# Designing a minibinder for ribosomal protein uS15c

How do you grip a surface where a few greasy side chains lie among lysines and arginines? A binder has to cover the nonpolar patches while accommodating charged groups that are costly to take out of water. That is the problem at this mostly helical site on small ribosomal subunit protein uS15c from rosids.

Target sequence: MVKNSFSSVISQEEKKENGGSVEFQVVSFTNKIRRLTSHLELHKKDYLSQRGLRKILGKRQRLLSYLSKKNKMRYKELINQLDIRESKTQ

Starting minibinder, 89 residues: MTRREALRALARAYRRLRRIRRRARARGASPEVLRRLAKAADDLEFAEMVAEIAYDDPDTILSPEEVASMRRRFRSLWAQFDEIWERLQ

Structure prediction before any mutation:
């Protein structure tokens, strides 16, 4: 059974061209964020998981900010593929 | 709970899971037992993910509530392991 076609597709393409890339790291963090978010919907008092979610959201944001400054085309493509909302944070 | 304690707890849990999987293969576990085993394995992988994130920074200090959450998670996991093991004899 295919576990997660979204993750598998991106991982396969990234490995061929940019193993260990920023995009690969963002995908990894996004998968963890989604697991933590789903878990916390059912387990709202899991404080360690809450801390973990906040921490990894911050790590992903730092990588996305770096990518947006270095290569806007790669940034736009990545957030579209992962369905990540663009930040308008002040 | 310290990083070292968490790592030791994870190592013990993975060793226990390997033993349970070996017994399940040998005994031909029922679909229900296999579902419970899959859930316990997923819970252990989740615990590992959370621990890796929490202790990634060696200066991390967990609150008492966060430590309690971690300890409760391992107690629940071991209870699941015990139940599965008993169903496999």
């Amino acid at each position: 059974m295919v576990k997660n076609s979204f993750s598998s597709v991106i991982s396969q393409e990234e490995k061929k061209e940019n193993g260990g890339s920023v995009e690969f790291q963002v995908v990894s963090f996004t998968n963890k964020i989604r697991r933590l978010t789903s878990h916390l919907e059912l387990h709202k008092k899991d404080y360690l998981s809450q801390r973990g979610l906040r921490k990894i959201l911050g790590k992903r944001q730092r990588l996305l900010s770096y990518l947006s400054k270095k290569n806007k085309m790669r940034y736009k493509e990545l957030i579209n593929q992962l369905d990540i909302r663009e930040s308008k944070t002040q | 709970m310290t990083r070292r304690e968490a790592l030791r707890a994870l190592a013990r849990a993975y060793r226990r899971l390997r033993r349970i999987r070996r017994r399940a293969r040998a005994r031909g576990a029922s679909p229900e037992v296999l579902r419970r085993l899959a859930k316990a394995a997923d819970d252990l992988e989740f615990a590992e993910m959370v621990a890796e994130i929490a202790y990634d920074d060696p200066d991390t200090i967990l609150s008492p509530e966060e430590v309690a959450s971690m300890r409760r998670r391992f107690r629940s996991l071991w209870a699941q392991f015990d139940e599965i093991w008993e169903r496999l004899q």

All structures and binding effects here are computed, and it would take experiments to confirm them. The binder meets the target with its second and third helices and the loop between them. Each step makes one edit to the parent, meaning the best design so far.

Step 1. The edit is M to F at position 49, in the binder's second helix, where methionine lies against target K32, R35 and L36. With phenylalanine in place, the binder is predicted to underperform the parent. No reliable bound arrangement emerges, so the reason is a guess: a rigid ring may not fit where a flexible chain does.

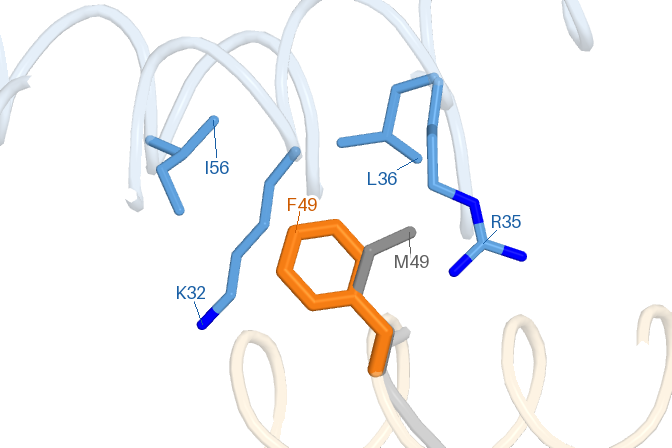
M to F at position 49, overlaid on the parent's pose, with the old side chain gray, the new one orange and target K32, R35, L36 and I56 blue. Throughout, dashed lines are the polar contacts of just the one model drawn; the discussion ignores those that don't recur across predictions.

Step 2. In the third helix, E to Y at position 66 replaces a glutamate that rests on target Y47, L48 and R51 and forms a salt bridge with that arginine. The predicted effect on binding is unfavorable. The variant cannot be placed with confidence, and losing the charge pair is a plausible cause.

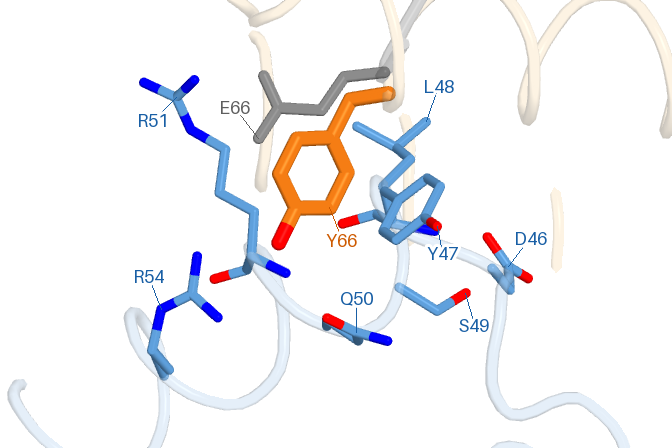
E to Y at position 66, overlaid on the parent's pose, with nearby target residues including Y47, L48 and R51.

Step 3. L to W at position 62 changes a loop leucine that nestles against target L48 and R51. The tryptophan variant is predicted to lose affinity. Its contacts are uncertain, but the indole may be too bulky for the space leucine fills.

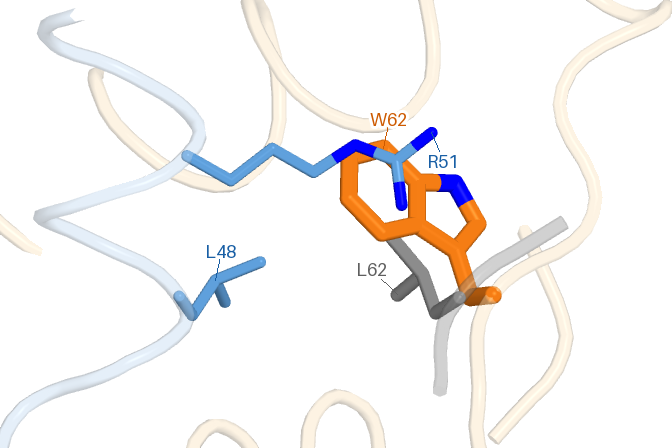
L to W at position 62, overlaid on the parent's pose beside target L48 and R51.

Step 4. Next door, I to D at position 61 alters a loop residue that makes a backbone hydrogen bond with target R51. The resulting binder is expected to be about as tight as the parent, and the edit is not kept. Aspartate only grazes R51, while binder A54 settles against target L48. These changes may offset each other, or this side chain may matter little.

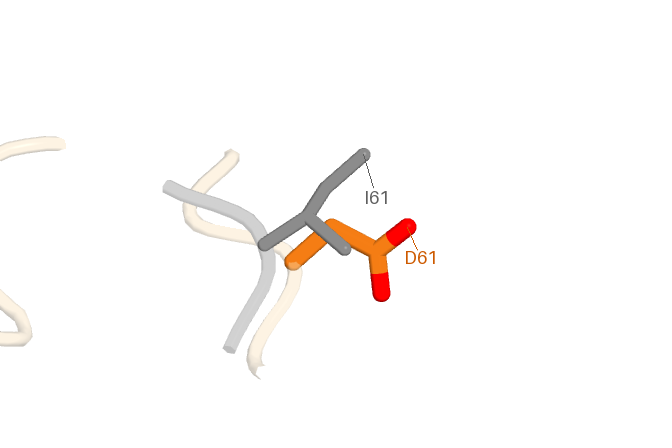
I to D at position 61, with the parent overlaid on the new pose and no target residue near enough to draw.

Step 5. M to I at position 49 puts a branched aliphatic residue where methionine meets target K32, R35 and L36. With isoleucine there, the modelled binder falls short of the parent. It has no well-defined pose. Hydrophobicity alone seems insufficient, and methionine's reach and flexibility may count too.

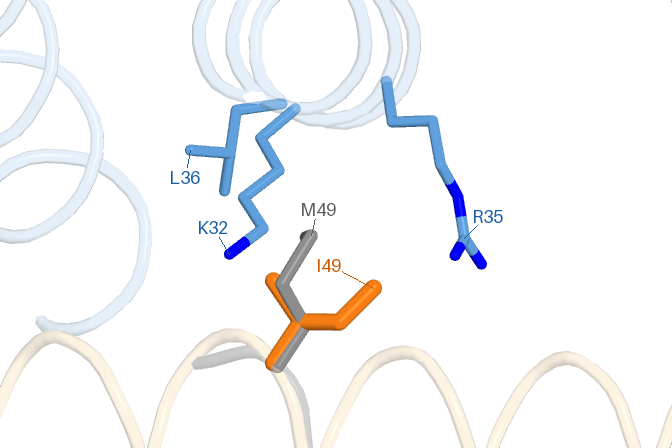
M to I at position 49, overlaid on the parent's pose beside target K32, R35 and L36.

Step 6. M to R at position 49 offers the same target residues, K32, R35 and L36, a long, charged chain. The computed effect on binding is unfavorable. The complex is left unresolved, though a positive charge between a lysine and an arginine would probably be repelled.

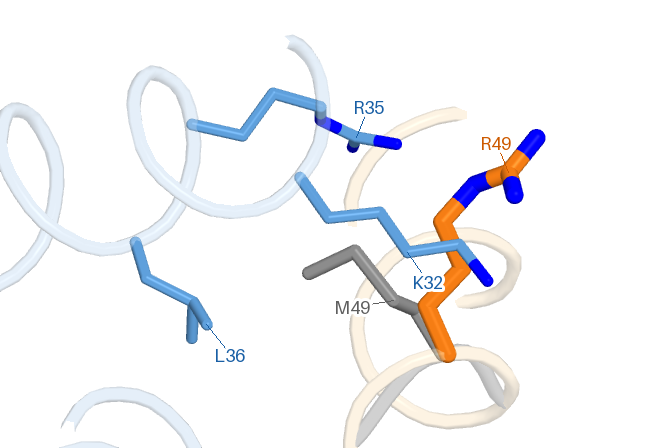
M to R at position 49, overlaid on the parent's pose beside target K32, R35 and L36.

Step 7. I to W at position 53 enlarges a second-helix residue that covers target G52, K55 and I56 and has a backbone hydrogen bond with K55. This variant loses predicted affinity, and no dependable pose is found. A target glycine lets a partner helix come close, which may leave too little room for tryptophan.

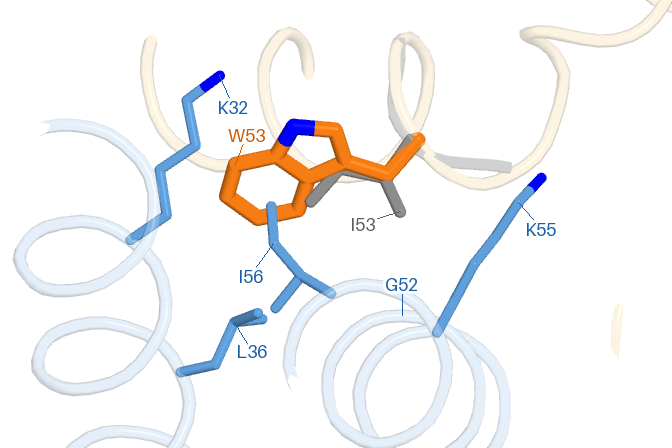
I to W at position 53, overlaid on the parent's pose beside target K32, L36, G52, K55 and I56.

Step 8. R to L at position 73 replaces a third-helix arginine that forms a salt bridge with target D46 and a hydrogen bond with target S49. The result is predicted to be a looser binder than the parent. Its placement is uncertain, but leucine's side chain can make neither polar interaction, which likely explains the loss.

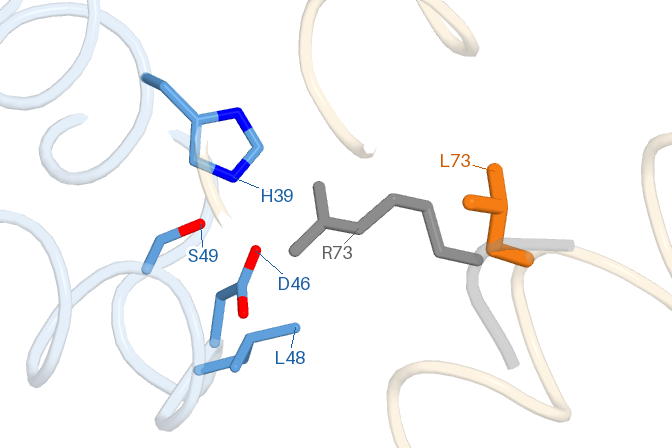
R to L at position 73, with target H39, D46, L48 and S49.

Step 9. E to W at position 66 returns to the glutamate that lies on target Y47 and L48 and pairs with target R51. With tryptophan in place, the binder is expected to trail the parent. It finds no convincing pose. Together with the tyrosine result, this suggests that aromatic surface is a poor trade for the negative charge.

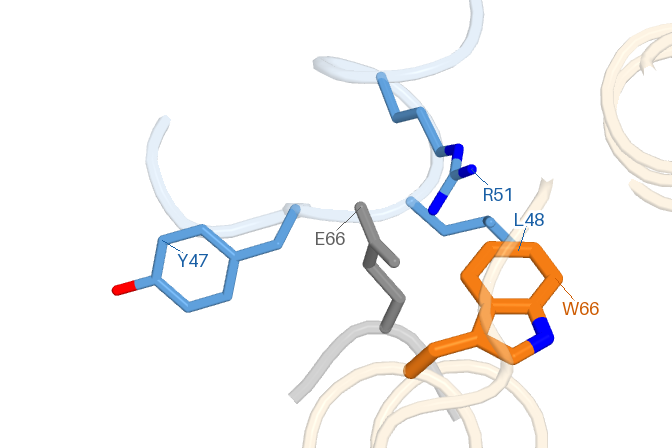
E to W at position 66, overlaid on the parent's pose beside target Y47, L48 and R51.

Step 10. A to G at position 54 removes a second-helix methyl group that only brushes target L48 and K55. The effect on modelled binding is unfavorable, and the pose becomes uncertain. Such light contacts hardly explain this, but glycine may destabilize the helix.

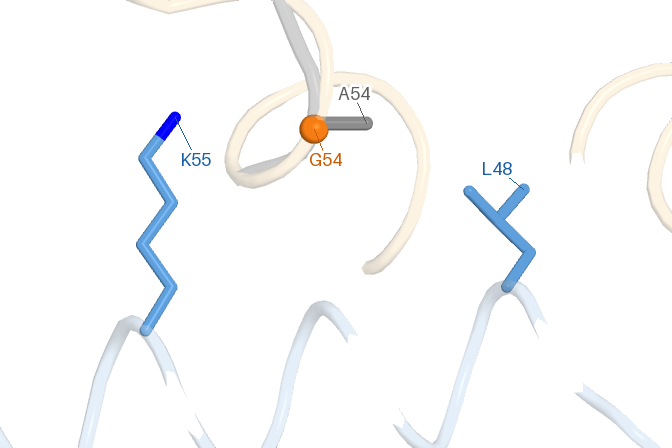
A to G at position 54, overlaid on the parent's pose beside target L48 and K55.

Step 11. M to H at position 70 changes a third-helix residue that leans on target L48. The histidine variant gains predicted affinity and becomes the parent. Histidine still lies against L48, and binder S69 now hydrogen bonds to that leucine's backbone. The gain may come from a small reseating of the helix that brings the serine into reach.

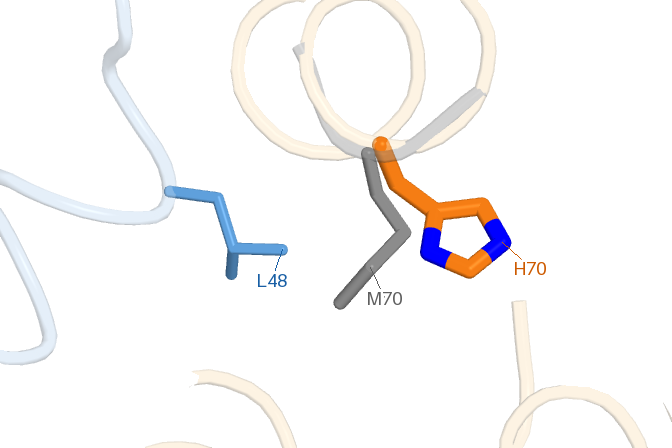
M to H at position 70 beside target L48, with the earlier binder overlaid on the new pose.

Step 12. F to I at position 46 replaces a second-helix ring that spans target R35, L36 and H39. The resulting binder is predicted to be far looser than the parent, which now carries H70. No trustworthy pose remains. A shorter, beta-branched side chain probably cannot cover the same patch.

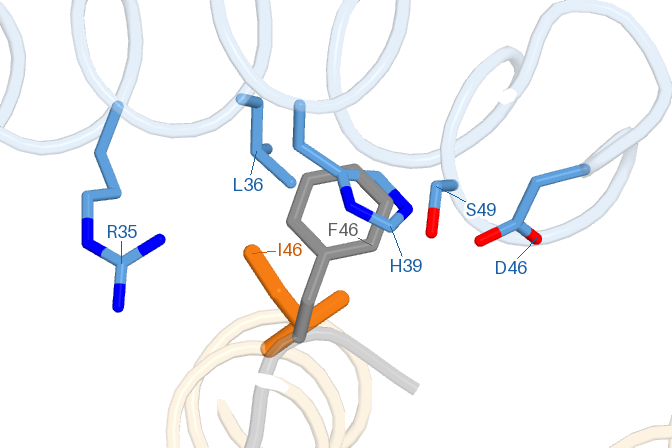
F to I at position 46, with target R35, L36, H39, D46 and S49.

Step 13. One helical turn along, V to G at position 50 removes a side chain that sits against target L48. With glycine in place, computed binding falls far below the parent's. The bound geometry is unclear, and the edit probably costs both nonpolar contact and helix stability.

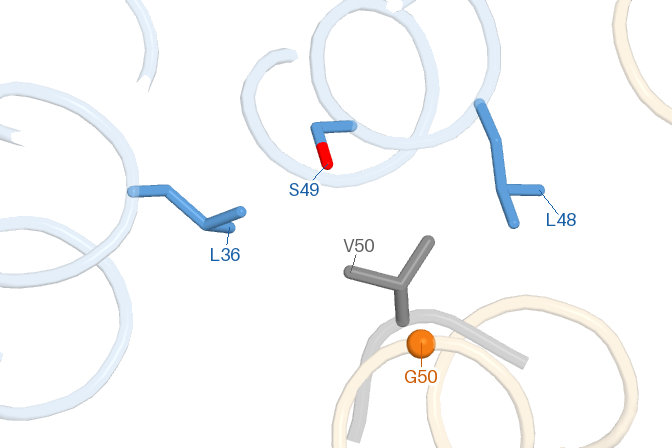
V to G at position 50, with target L36, L48 and S49.

Step 14. E to L at position 45 changes a second-helix glutamate that has no consistent contact with the target. The predicted effect is strongly unfavorable, with no reliable pose. No lost contact accounts for this, although a negative charge here may help attract the basic target surface from a distance.

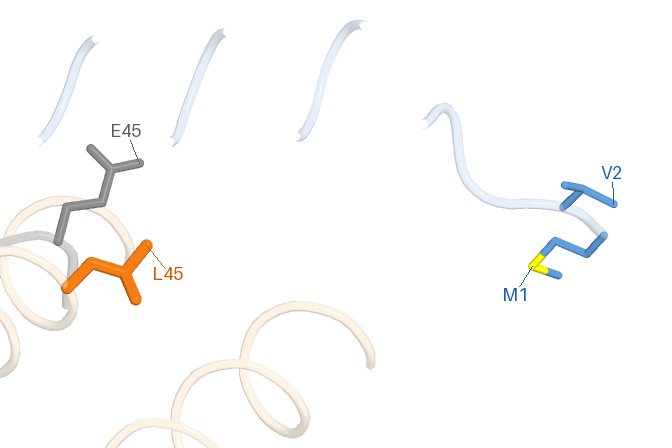
E to L at position 45, with target M1 and V2.

Step 15. M to Y at position 49 replaces the methionine, which in this parent touches target K32 and L36. The tyrosine variant is predicted to lose a great deal of affinity, and its position on the target is unsettled. Like the F, I and R results, this fits a preference for a slim, flexible, uncharged chain.

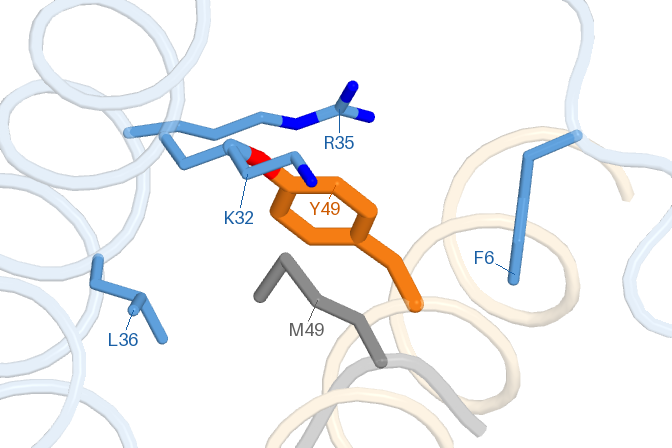
M to Y at position 49, with target F6, K32, R35 and L36.

Step 16. D to Y at position 57 alters a loop aspartate in only glancing contact with target K55. The result is expected to bind much more loosely than the parent. There is no clear pose, and the old contact explains little. Aspartate may shape the loop or complement the nearby target lysines.

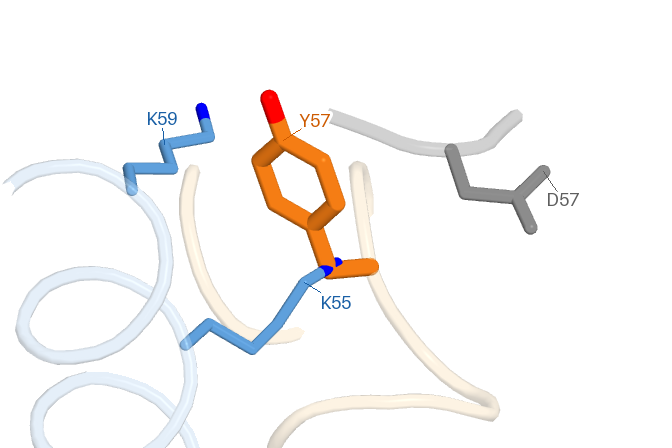
D to Y at position 57, overlaid on the parent's pose beside target K55 and K59.

Step 17. F to L at position 46 again replaces the ring lying across target R35, L36 and H39. With leucine in place, the binder is predicted to underperform the parent. The pose shifts, and leucine keeps R35 and H39 but loses L36. It seems to mimic the ring better than isoleucine does, while still covering too little.

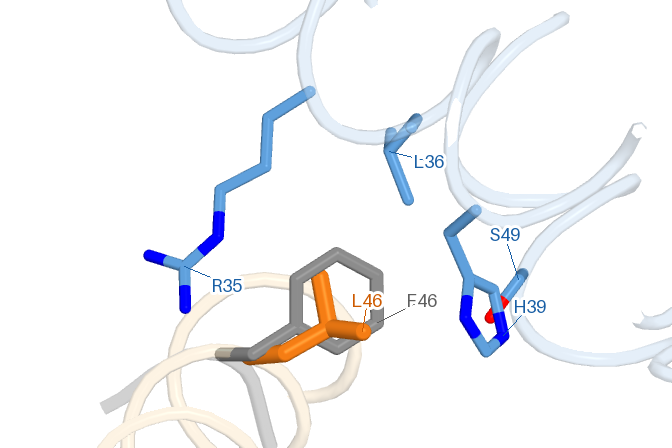
F to L at position 46, with target R35, L36, H39 and S49.

Step 18. E to D at position 45 shortens the glutamate that lacks a steady target partner by one methylene. The predicted effect is strongly favorable, and this variant becomes the parent. Aspartate forms a salt bridge with target R35, while the hydrogen bond from binder S69 moves from the backbone of target L48 to that of target Y47. The shorter chain probably holds its charge where the arginine can use it.

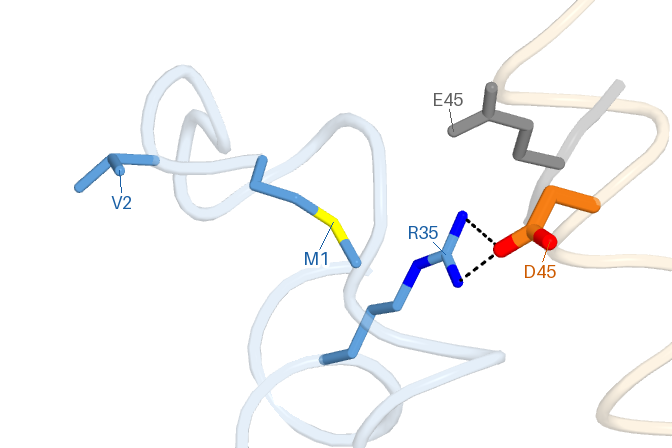
E to D at position 45, with target M1, V2 and R35.

Step 19. F to G at position 46 removes the side chain covering target R35, L36 and H39. The glycine variant suffers a large loss of predicted affinity. Glycine only skims R35. Elsewhere, binder V50 gains contact with target S49, binder H70 regains target L48, and binder S69 hydrogen bonds to the L48 backbone, but these apparently cannot make up for the ring.

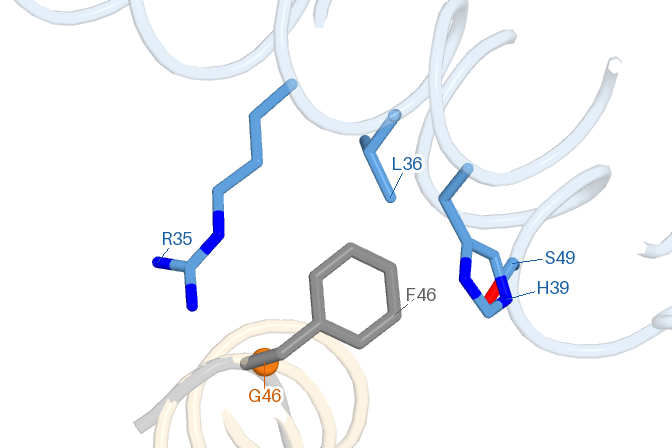
F to G at position 46, with target R35, L36, H39 and S49.

The best design overall carries M to H at position 70 and E to D at position 45. It is predicted to bind far better than the starting design, and its interface is modelled with confidence.

Final sequence: MTRREALRALARAYRRLRRIRRRARARGASPEVLRRLAKAADDLDFAEMVAEIAYDDPDTILSPEEVASHRRRFRSLWAQFDEIWERLQ

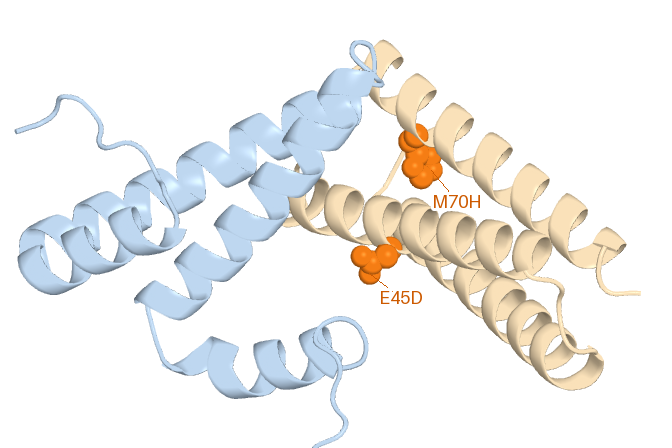
The whole final complex, with the target pale blue, the binder pale orange and the changed binder side chains, D45 and H70, as orange spheres.

So what does this target want? The predictions favor a closely fitted nonpolar stripe on the binder's second helix: an aromatic F46 across target R35, L36 and H39, a flexible M49 against target K32, R35 and L36, V50 on target L48, and a modestly sized I53 over target G52, K55 and I56. Binder L62 extends the cover to target L48 and R51, and binder E65 rests on target Y47.

Around that stripe, they favor matched charges. Binder D42 and the short D45 pair with target R35, binder D56 with target K59, binder E66 with target R51, and binder R73 with target D46. Binder S69 adds a hydrogen bond to the target backbone. Histidine is preferred to methionine at position 70, perhaps indirectly, since it is not a steady contact in the final complex.

The predictions argue against large aromatics at binder positions 49, 53, 62 and 66, branching or positive charge at 49, smaller side chains at 46, leucine at 73, and glycine at 50 or 54. They also favor keeping acids at 45 and 57, so do not assume that a residue making little contact is free to change.